# Interface edits in a minibinder against a Pyrobaculum ferredoxin subunit

The starting design was a helical minibinder of 92 residues, modelled against a loop-rich surface of its target, a Pyrobaculum protein annotated as a ferredoxin subunit of nitrite reductase and ring-hydroxylating dioxygenase.

Target sequence: MKIKIRDLPEVAIVPIPELEAFVVRRGGEVYVYRDECPHAFCNFTTAGQLEGDHIVCTCHWCKFDLRTGASLTPELTAEPLRKISYRVEGEYIVFT

Starting design: QKLTEKEQRKEAKKANKVAREINKLIRKIIDDPELKEKIKKEALENGVDEKFIDDALKGRGPPKDKLRKNIFLFFKQYKLLHKTILKVLGLN

Structure prediction before any mutation:
Amino acid sequence: MKIKIRDLPEVAIVPIPELEAFVVRRGGEVYVYRDECPHAFCNFTTAGQLEGDHIVCTCHWCKFDLRTGASLTPELTAEPLRKISYRVEGEYIVFT
Amino acid sequence: QKLTEKEQRKEAKKANKVAREINKLIRKIIDDPELKEKIKKEALENGVDEKFIDDALKGRGPPKDKLRKNIFLFFKQYKLLHKTILKVLGLN
């Protein structure tokens, strides 16, 4: 399965339902994570917001660094966003 | 009472829907301390845990481990708090 990067809107949480994941395109970069928040099973595609360099799950207001996936609210959860295995080949994100 | 991760996810999704509704309502009143205090007083009278109320009024949920270990308790707390907020705001 692959996704053409130019088809992605800038700075938006885009669902990848086949992988239970989402992708964000921002400034020539793509970030792909599992849709489920590591805190308590809310999904970023339904409850997520982008705030600068952060992604926030609004069910319980957990914040994560978009680039690294690191939790910025360790009192709620210390677990980072779970990464999805992929590579960029030309203008495509290719999932394995 | 040990739930599998699949069972935890199923129950958590029910509670999370209510939590999102609460957070939408709290955002509308985030800068109204008198209304927040009225909500707190009513929620306490309805048996909602004070720490849970205080966190919710800041838009925060409980720590992951507490929530997952006590998911039925937190779902009950979310339902009571949601009902209280709607009552105080005149929305049902």
């Amino acid at each position: 399965m692959k996704i053409k990067i130019r088809d992605l809107p800038e700075v938006a949480i885009v669902p990848i339902p086949e992988l239970e994941a989402f992708v964000v395109r921002r400034g020539g970069e793509v970030y792909v994570y599992r849709d489920e928040c590591p805190h308590a099973f809310c999904n970023f595609t339904t409850a997520g917001q982008l705030e600068g360099d952060h992604i926030v799950c609004t069910c319980h207001w957990c914040k994560f660094d978009l680039r690294t996936g690191a939790s910025l609210t360790p009192e709620l959860t210390a677990e980072p966003l779970r990464k999805i295995s992929y590579r960029v080949e030309g203008e495509y994100i290719v999932f394995t | 009472q040990k739930l599998t991760e699949k069972e935890q996810r199923k129950e958590a999704k029910k509670a999370n829907k209510v939590a999102r509704e609460i957070n939408k309502l709290i955002r509308k009143i985030i800068d109204d301390p008198e209304l927040k205090e009225k909500i707190k007083k009513e929620a306490l009278e309805n048996g909602v845990d004070e720490k849970f109320i205080d966190d919710a009024l800041k838009g925060r949920g409980p720590p992951k481990d507490k929530l997952r270990k006590n998911i039925f308790l937190f779902f009950k707390q979310y339902k009571l708090l949601h009902k209280t907020i709607l009552k105080v705001l005149g929305l049902n």

Binder helix 1 ran from target Phe41 past Cys42, Ala47 and Cys59 to Trp61. A binder loop met target His39 and His60, and helix 4 reached target Leu76 and Glu79. All structures and outcomes were computed, and none was measured in a laboratory. Each mutant was made from, and compared with, the best design so far, termed the template.

## 1. R60P

Arg60, in the binder loop, only grazed target His60. R60P was flagged as probably binding far more loosely than the template. The mutant could not be placed reliably on the target. Since little side-chain contact was at stake, proline may have distorted the loop backbone.

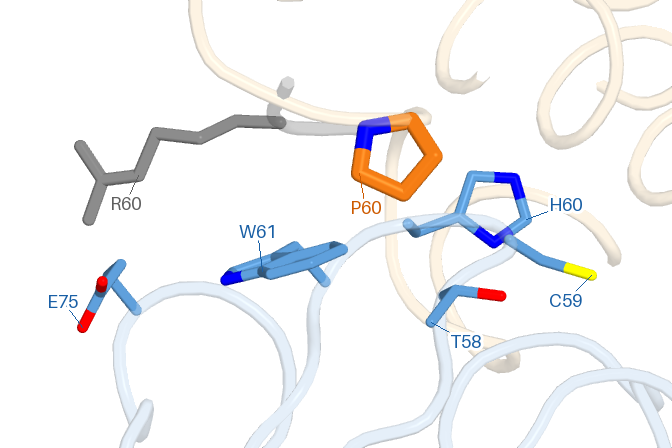
R60P overlaid on the template pose near target His60 and Trp61, with the old side chain gray, the new one orange and target residues blue. The close-ups each come from a single predicted structure, whose polar contacts are dashed; the text follows the consensus of the predictions, so the two can differ.

## 2. P62F

Binder Pro62 hydrogen-bonded through its backbone to target His39. With P62F in place, predicted binding was much weaker than for the template. No dependable complex emerged. The loop may have needed proline's rigidity, or lacked room for a phenyl ring.

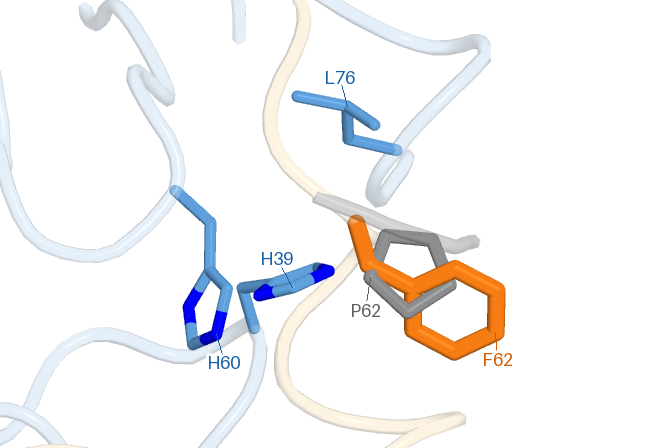
P62F overlaid on the template pose near target His39, His60 and Leu76.

## 3. V18F+R20L+G59K

In binder helix 1, Val18 made no persistent target contact and Arg20 lay against target Ala47 and Cys59; in the loop, Gly59 brushed target His60 and Trp61. The three edits brought a large predicted enhancement of binding, and this mutant became the template.

Phe18 remained out of contact, Leu20 kept arginine's partners, and Lys59 rested on target Trp61. Binder Asn23 gained a hydrogen bond and packing with that tryptophan. Target His60 gained contact with binder Pro62 but lost its hydrogen bond to binder Tyr78. Leucine plausibly suited the nonpolar patch, and lysine's methylene groups could cover the indole ring, but no edit could be credited individually.

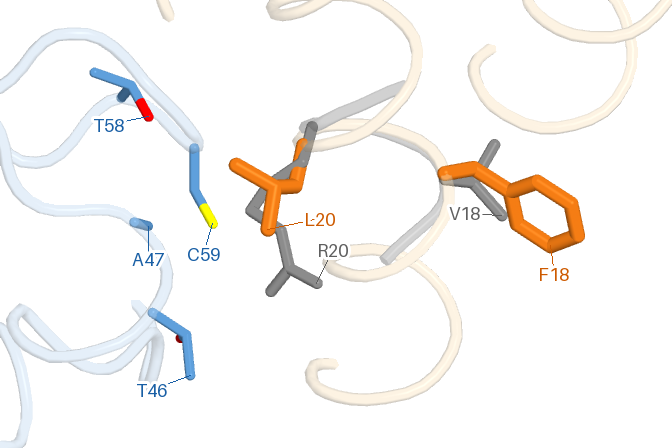
R20L and V18F, shown with target Thr46, Ala47, Thr58 and Cys59.

## 4. L20M

Binder Leu20 sat on target Ala47 and Cys59. Introducing L20M was predicted to lower binding. Methionine touched the same residues, while binder Asn16 gained contact with target Cys59 and binder Pro62 lost its packing against target His60. Branched leucine may have filled the patch more firmly than flexible methionine.

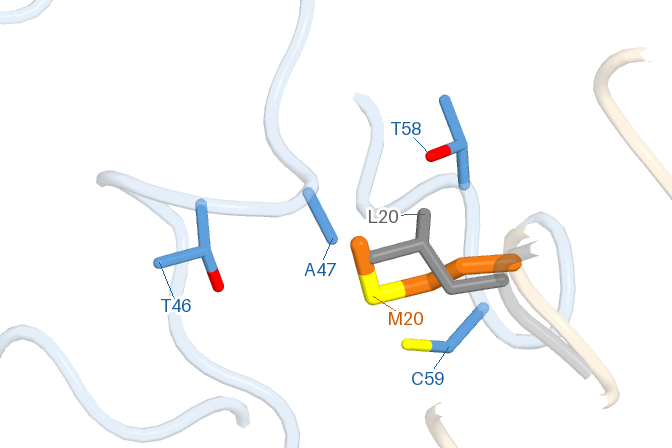
L20M beside target Ala47 and Cys59.

## 5. L20K+P33K+K64S

Binder Leu20 covered target Ala47 and Cys59, while Pro33 in helix 2 had no lasting contact. Lys64 in helix 4 lay along target His39 and Thr77, with a backbone hydrogen bond to Leu76 and a salt bridge to Glu79. Once these edits were made, predicted recognition of the target deteriorated sharply.

Lys20 kept leucine's partners and Lys33 stayed clear, but Ser64 lost Thr77 and the salt bridge. Among other shifts, binder Asn16 and Asn23 lost their hydrogen bonds to target His60 and Trp61, respectively. Placing charge on a nonpolar patch and removing it beside a glutamate could both have contributed.

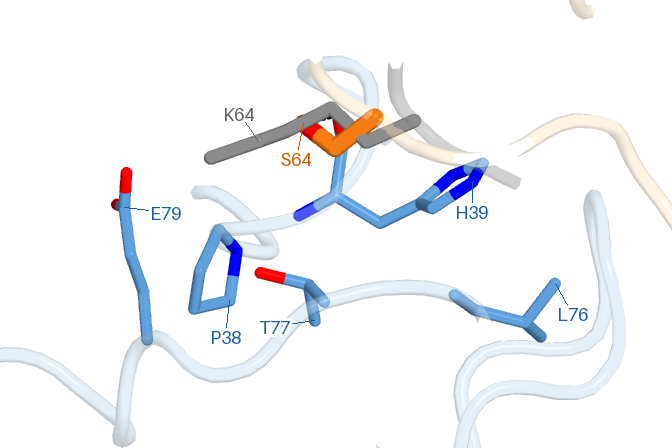
K64S beside target His39, Leu76, Thr77 and Glu79.

## 6. R9M+P62L+R68I

Binder Arg9 formed a salt bridge with target Glu36, binder Arg68 hydrogen-bonded to the backbone of target Pro38 and His39, and both flanked target Phe41. Binder Pro62 engaged target His39 and His60. The combination was rated as probably binding far more loosely than the template. Its placement was uncertain, so contacts offered no explanation, although the replacements could neither form the arginines' polar bonds nor restrain the loop like proline.

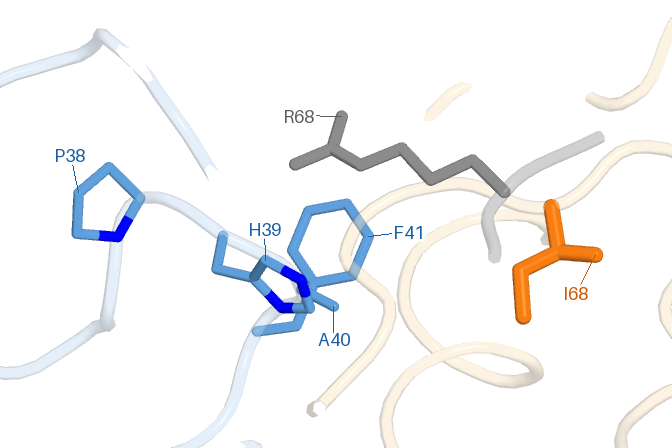
R68I overlaid on the template pose near target Pro38, His39, Ala40 and Phe41.

## 7. A12L+K59I+K64L

Binder Ala12 touched target Phe41, binder Lys59 lay on target Trp61, and binder Lys64 met target His39, Leu76, Thr77 and Glu79. With these edits in place, modelled binding was much weaker.

Leu12 and Ile59 retained their aromatic partners, but Leu64 lost Thr77 and the Glu79 salt bridge. The hydrogen bonds from binder Asn16 and Asn23 to target His60 and Trp61 again disappeared. Added hydrophobicity apparently did not compensate for these polar interactions.

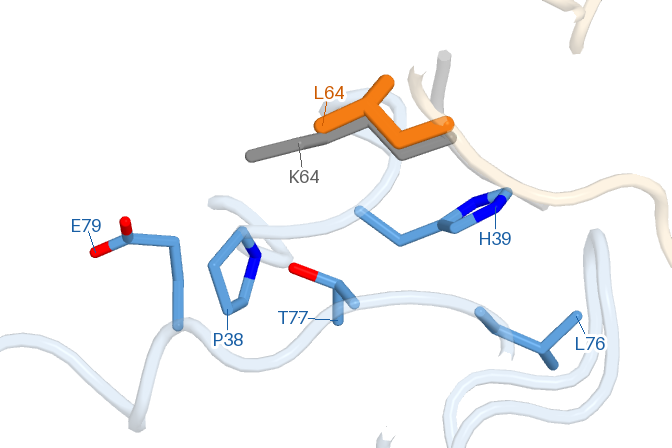
K64L beside target His39, Leu76, Thr77 and Glu79.

## 8. Q8Y

In the template, Gln8 of helix 1 made only glancing contact with target Phe41. Changing it to tyrosine enhanced predicted binding, and Q8Y was carried forward in the template.

Tyr8 packed against Phe41, as did binder Lys13, and binder Lys64 gained a hydrogen bond to the backbone of target Pro38. Binder Leu67 released target Ala40, and binder Arg68 released target His39 and Phe41. An aromatic ring probably covered the phenylalanine better than an amide had, outweighing those losses.

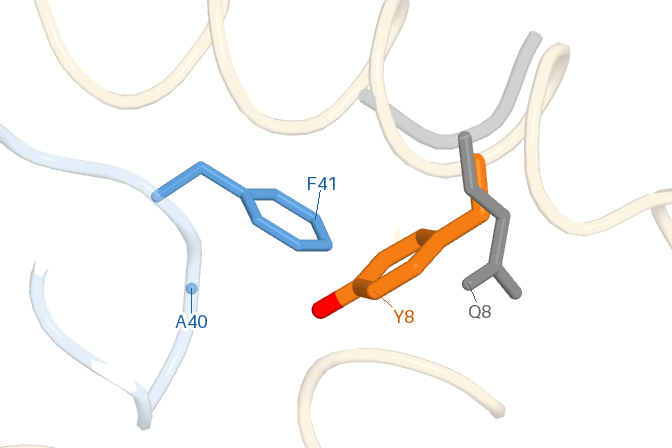
Q8Y beside target Ala40 and Phe41.

## 9. N23T+R27Q+P62N

Binder Asn23 hydrogen-bonded to target Trp61 and the backbone of Thr58 and Cys59. Binder Arg27 engaged target Gln49 and Trp61, and binder Pro62 met target His39 and His60. Introducing these edits lowered computed binding greatly. No trustworthy binding geometry was found. Threonine may have failed to reproduce the amide's bonding pattern, though losing the proline could alone have sufficed.

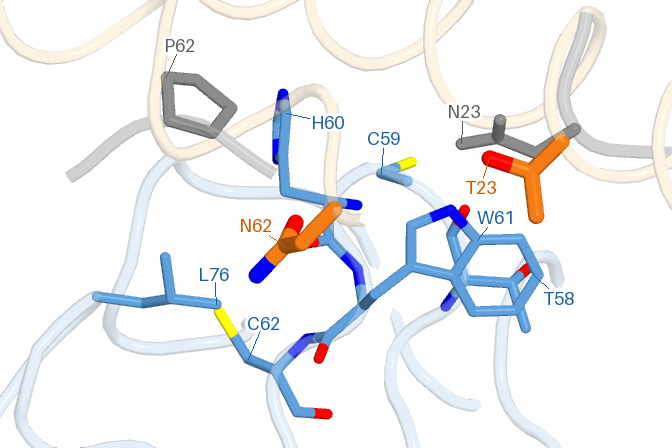
N23T and P62N overlaid on the template pose near target Thr58, Cys59, His60 and Trp61.

## 10. G61T

Gly61 of the binder loop shared a backbone hydrogen bond with target His60. When G61T was made, predicted recognition deteriorated markedly. Thr61 still bonded to that backbone and also packed against the histidine, but binder Pro62 and Leu67 both lost contact with it. A branched side chain probably crowded these neighbours or disfavored a loop shape accessible to glycine.

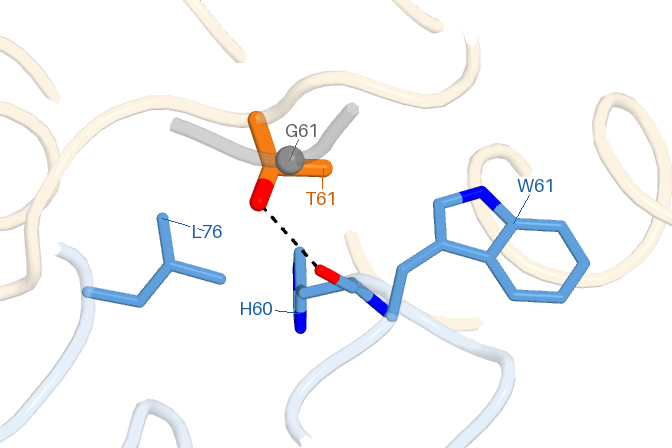
G61T beside target His60, Trp61 and Leu76.

## 11. N16W+K59W+G61Y

Binder Asn16 touched target Cys42 and hydrogen-bonded to His60 and the Ala40 backbone. Binder Lys59 and Gly61 met target Trp61 and His60, respectively. This mutant was flagged as a probably much looser binder than the template. It adopted no reliable position, perhaps because the large rings could not fit where the chains approached closely.

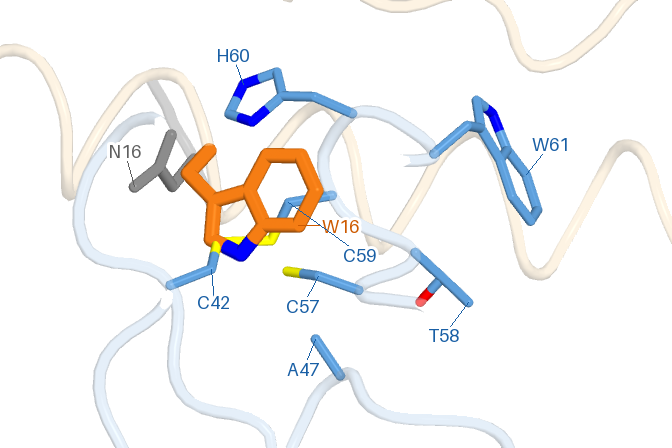
N16W overlaid on the template pose near target Cys42, Cys59 and His60.

## 12. N16D+R60F+P62L

Binder Asn16 linked target Ala40, Cys42 and His60, binder Arg60 skimmed target Trp61, and binder Pro62 met target His39 and His60. With all three replaced, binding was expected to be far weaker. The complex was too uncertain to interpret. The result matched the other mutants lacking Pro62, although aspartate also removed a hydrogen-bond donor.

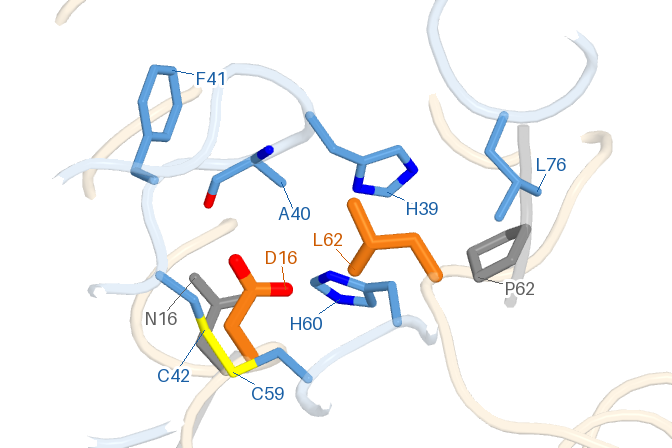
N16D and P62L overlaid on the template pose near target His39, Ala40, Cys42 and His60.

## 13. R27A

Binder Arg27 hydrogen-bonded to target Gln49 and leaned on target Trp61. Truncating it to alanine had essentially no net effect on predicted binding, and the template was retained. Ala27 made no persistent contact, suggesting that the arginine's interactions had contributed little.

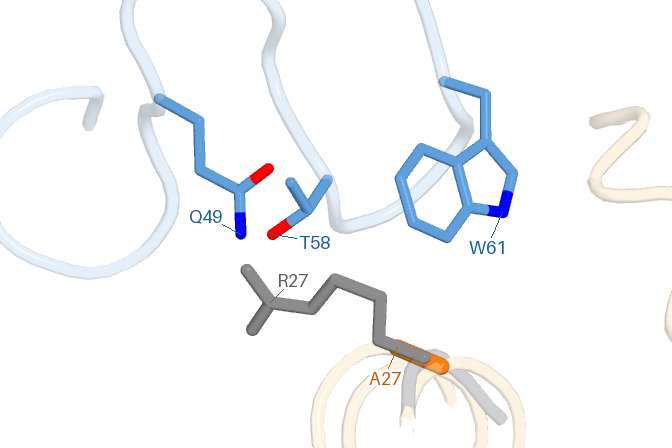
R27A, shown with target Gln49, Thr58 and Trp61.

## 14. R9K+N16S+K59V

Binder Arg9 engaged target Glu36 and Phe41, binder Asn16 met target Ala40, Cys42 and His60, and binder Lys59 covered target Trp61. Introducing these edits was predicted to lower binding.

Lys9 and Val59 preserved their predecessors' contacts. Ser16 kept the Ala40 bond and touched target Cys59, but lost Cys42 and His60. Binder Asn23 released target Trp61. New contacts elsewhere, including those of binder Ala19 and Tyr78 with target His60, seemingly did not make up for the losses.

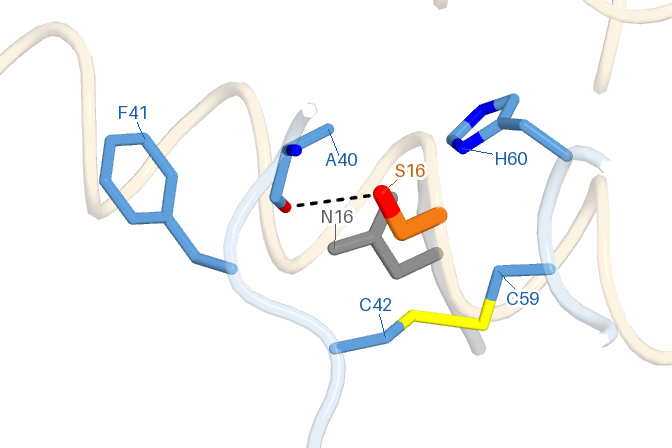
N16S beside target Ala40, Cys42, Cys59 and His60.

## 15. R27K+K59I+K64I

Binder Arg27 and Lys59 both touched target Trp61, the former also bonding to target Gln49. Binder Lys64 engaged target Pro38, His39, Leu76 and Glu79. After these edits, modelled recognition deteriorated.

Lys27 and Ile59 stayed on Trp61, without the Gln49 bond. Ile64 gained target Thr77 but lost the Pro38 bond and Glu79 salt bridge, and binder Asn16 and Asn23 lost their bonds to target His60 and Trp61. Given the tolerance of R27A, the other two edits were the likelier causes.

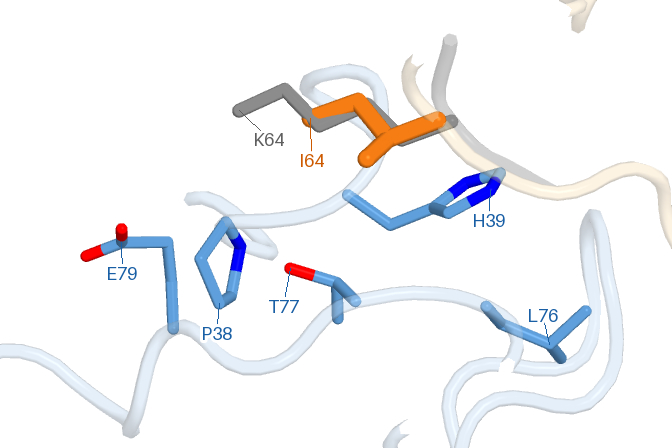
K64I beside target Pro38, His39, Thr77 and Glu79.

## 16. N16Q

Binder Asn16 bridged the target's Ala40 backbone and His60 while resting on Cys42. N16Q was rated as probably binding more loosely than the template. Gln16 still touched Cys42 and bonded to its backbone, but lost both original hydrogen bonds. The extra methylene group likely carried the amide out of register.

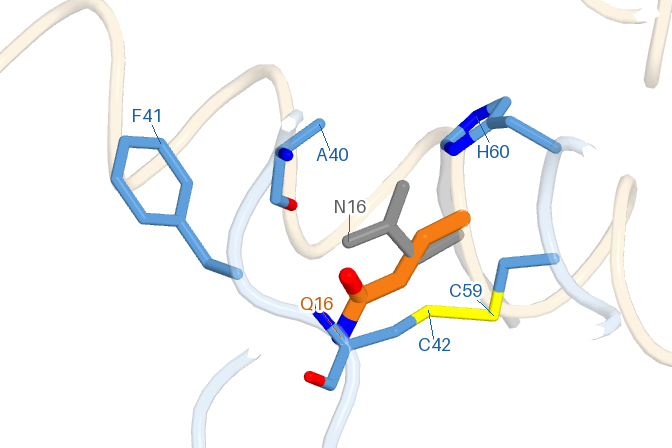
N16Q beside target Ala40, Cys42 and His60.

## The resulting design and the target's preferences

The best design was mutant 8, which carried Q8Y+V18F+R20L+G59K. Its interface was modelled with confidence, and its predicted binding was far stronger than that of the starting design.

Final design: QKLTEKEYRKEAKKANKFALEINKLIRKIIDDPELKEKIKKEALENGVDEKFIDDALKKRGPPKDKLRKNIFLFFKQYKLLHKTILKVLGLN

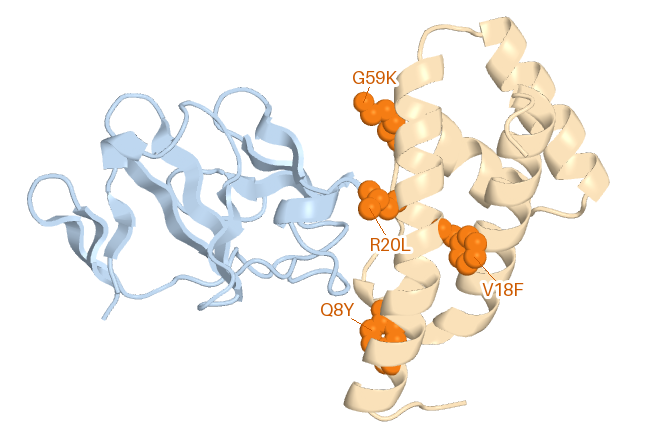
The final complex, with the target pale blue, the binder pale orange and side chains differing from the start as orange spheres.

Along binder helix 1, the predictions favored aromatic Tyr8 against target Phe41, alongside binder Arg9, Ala12 and Lys13, with Arg9 also pairing with target Glu36. Leucine at binder position 20 was preferred to methionine over target Ala47 and Cys59. Binder Asn16 and Asn23 supplied short amides that bonded to the target backbone and to His60 and Trp61, and even glutamine was disfavored at position 16. Binder Arg27 was dispensable.

In the binder loop and helix 4, the predictions favored Gly61 and Pro62 against the target histidines, Lys59 on target Trp61 and Lys64 beside target Glu79. The evidence for these lysines, as for Arg9 and Asn23, came only from combined edits. The predictions argued against proline at binder position 60, added bulk at 61 and replacement of Pro62, and less directly against charge at 20 or exchanging the polar interface residues for hydrophobic ones.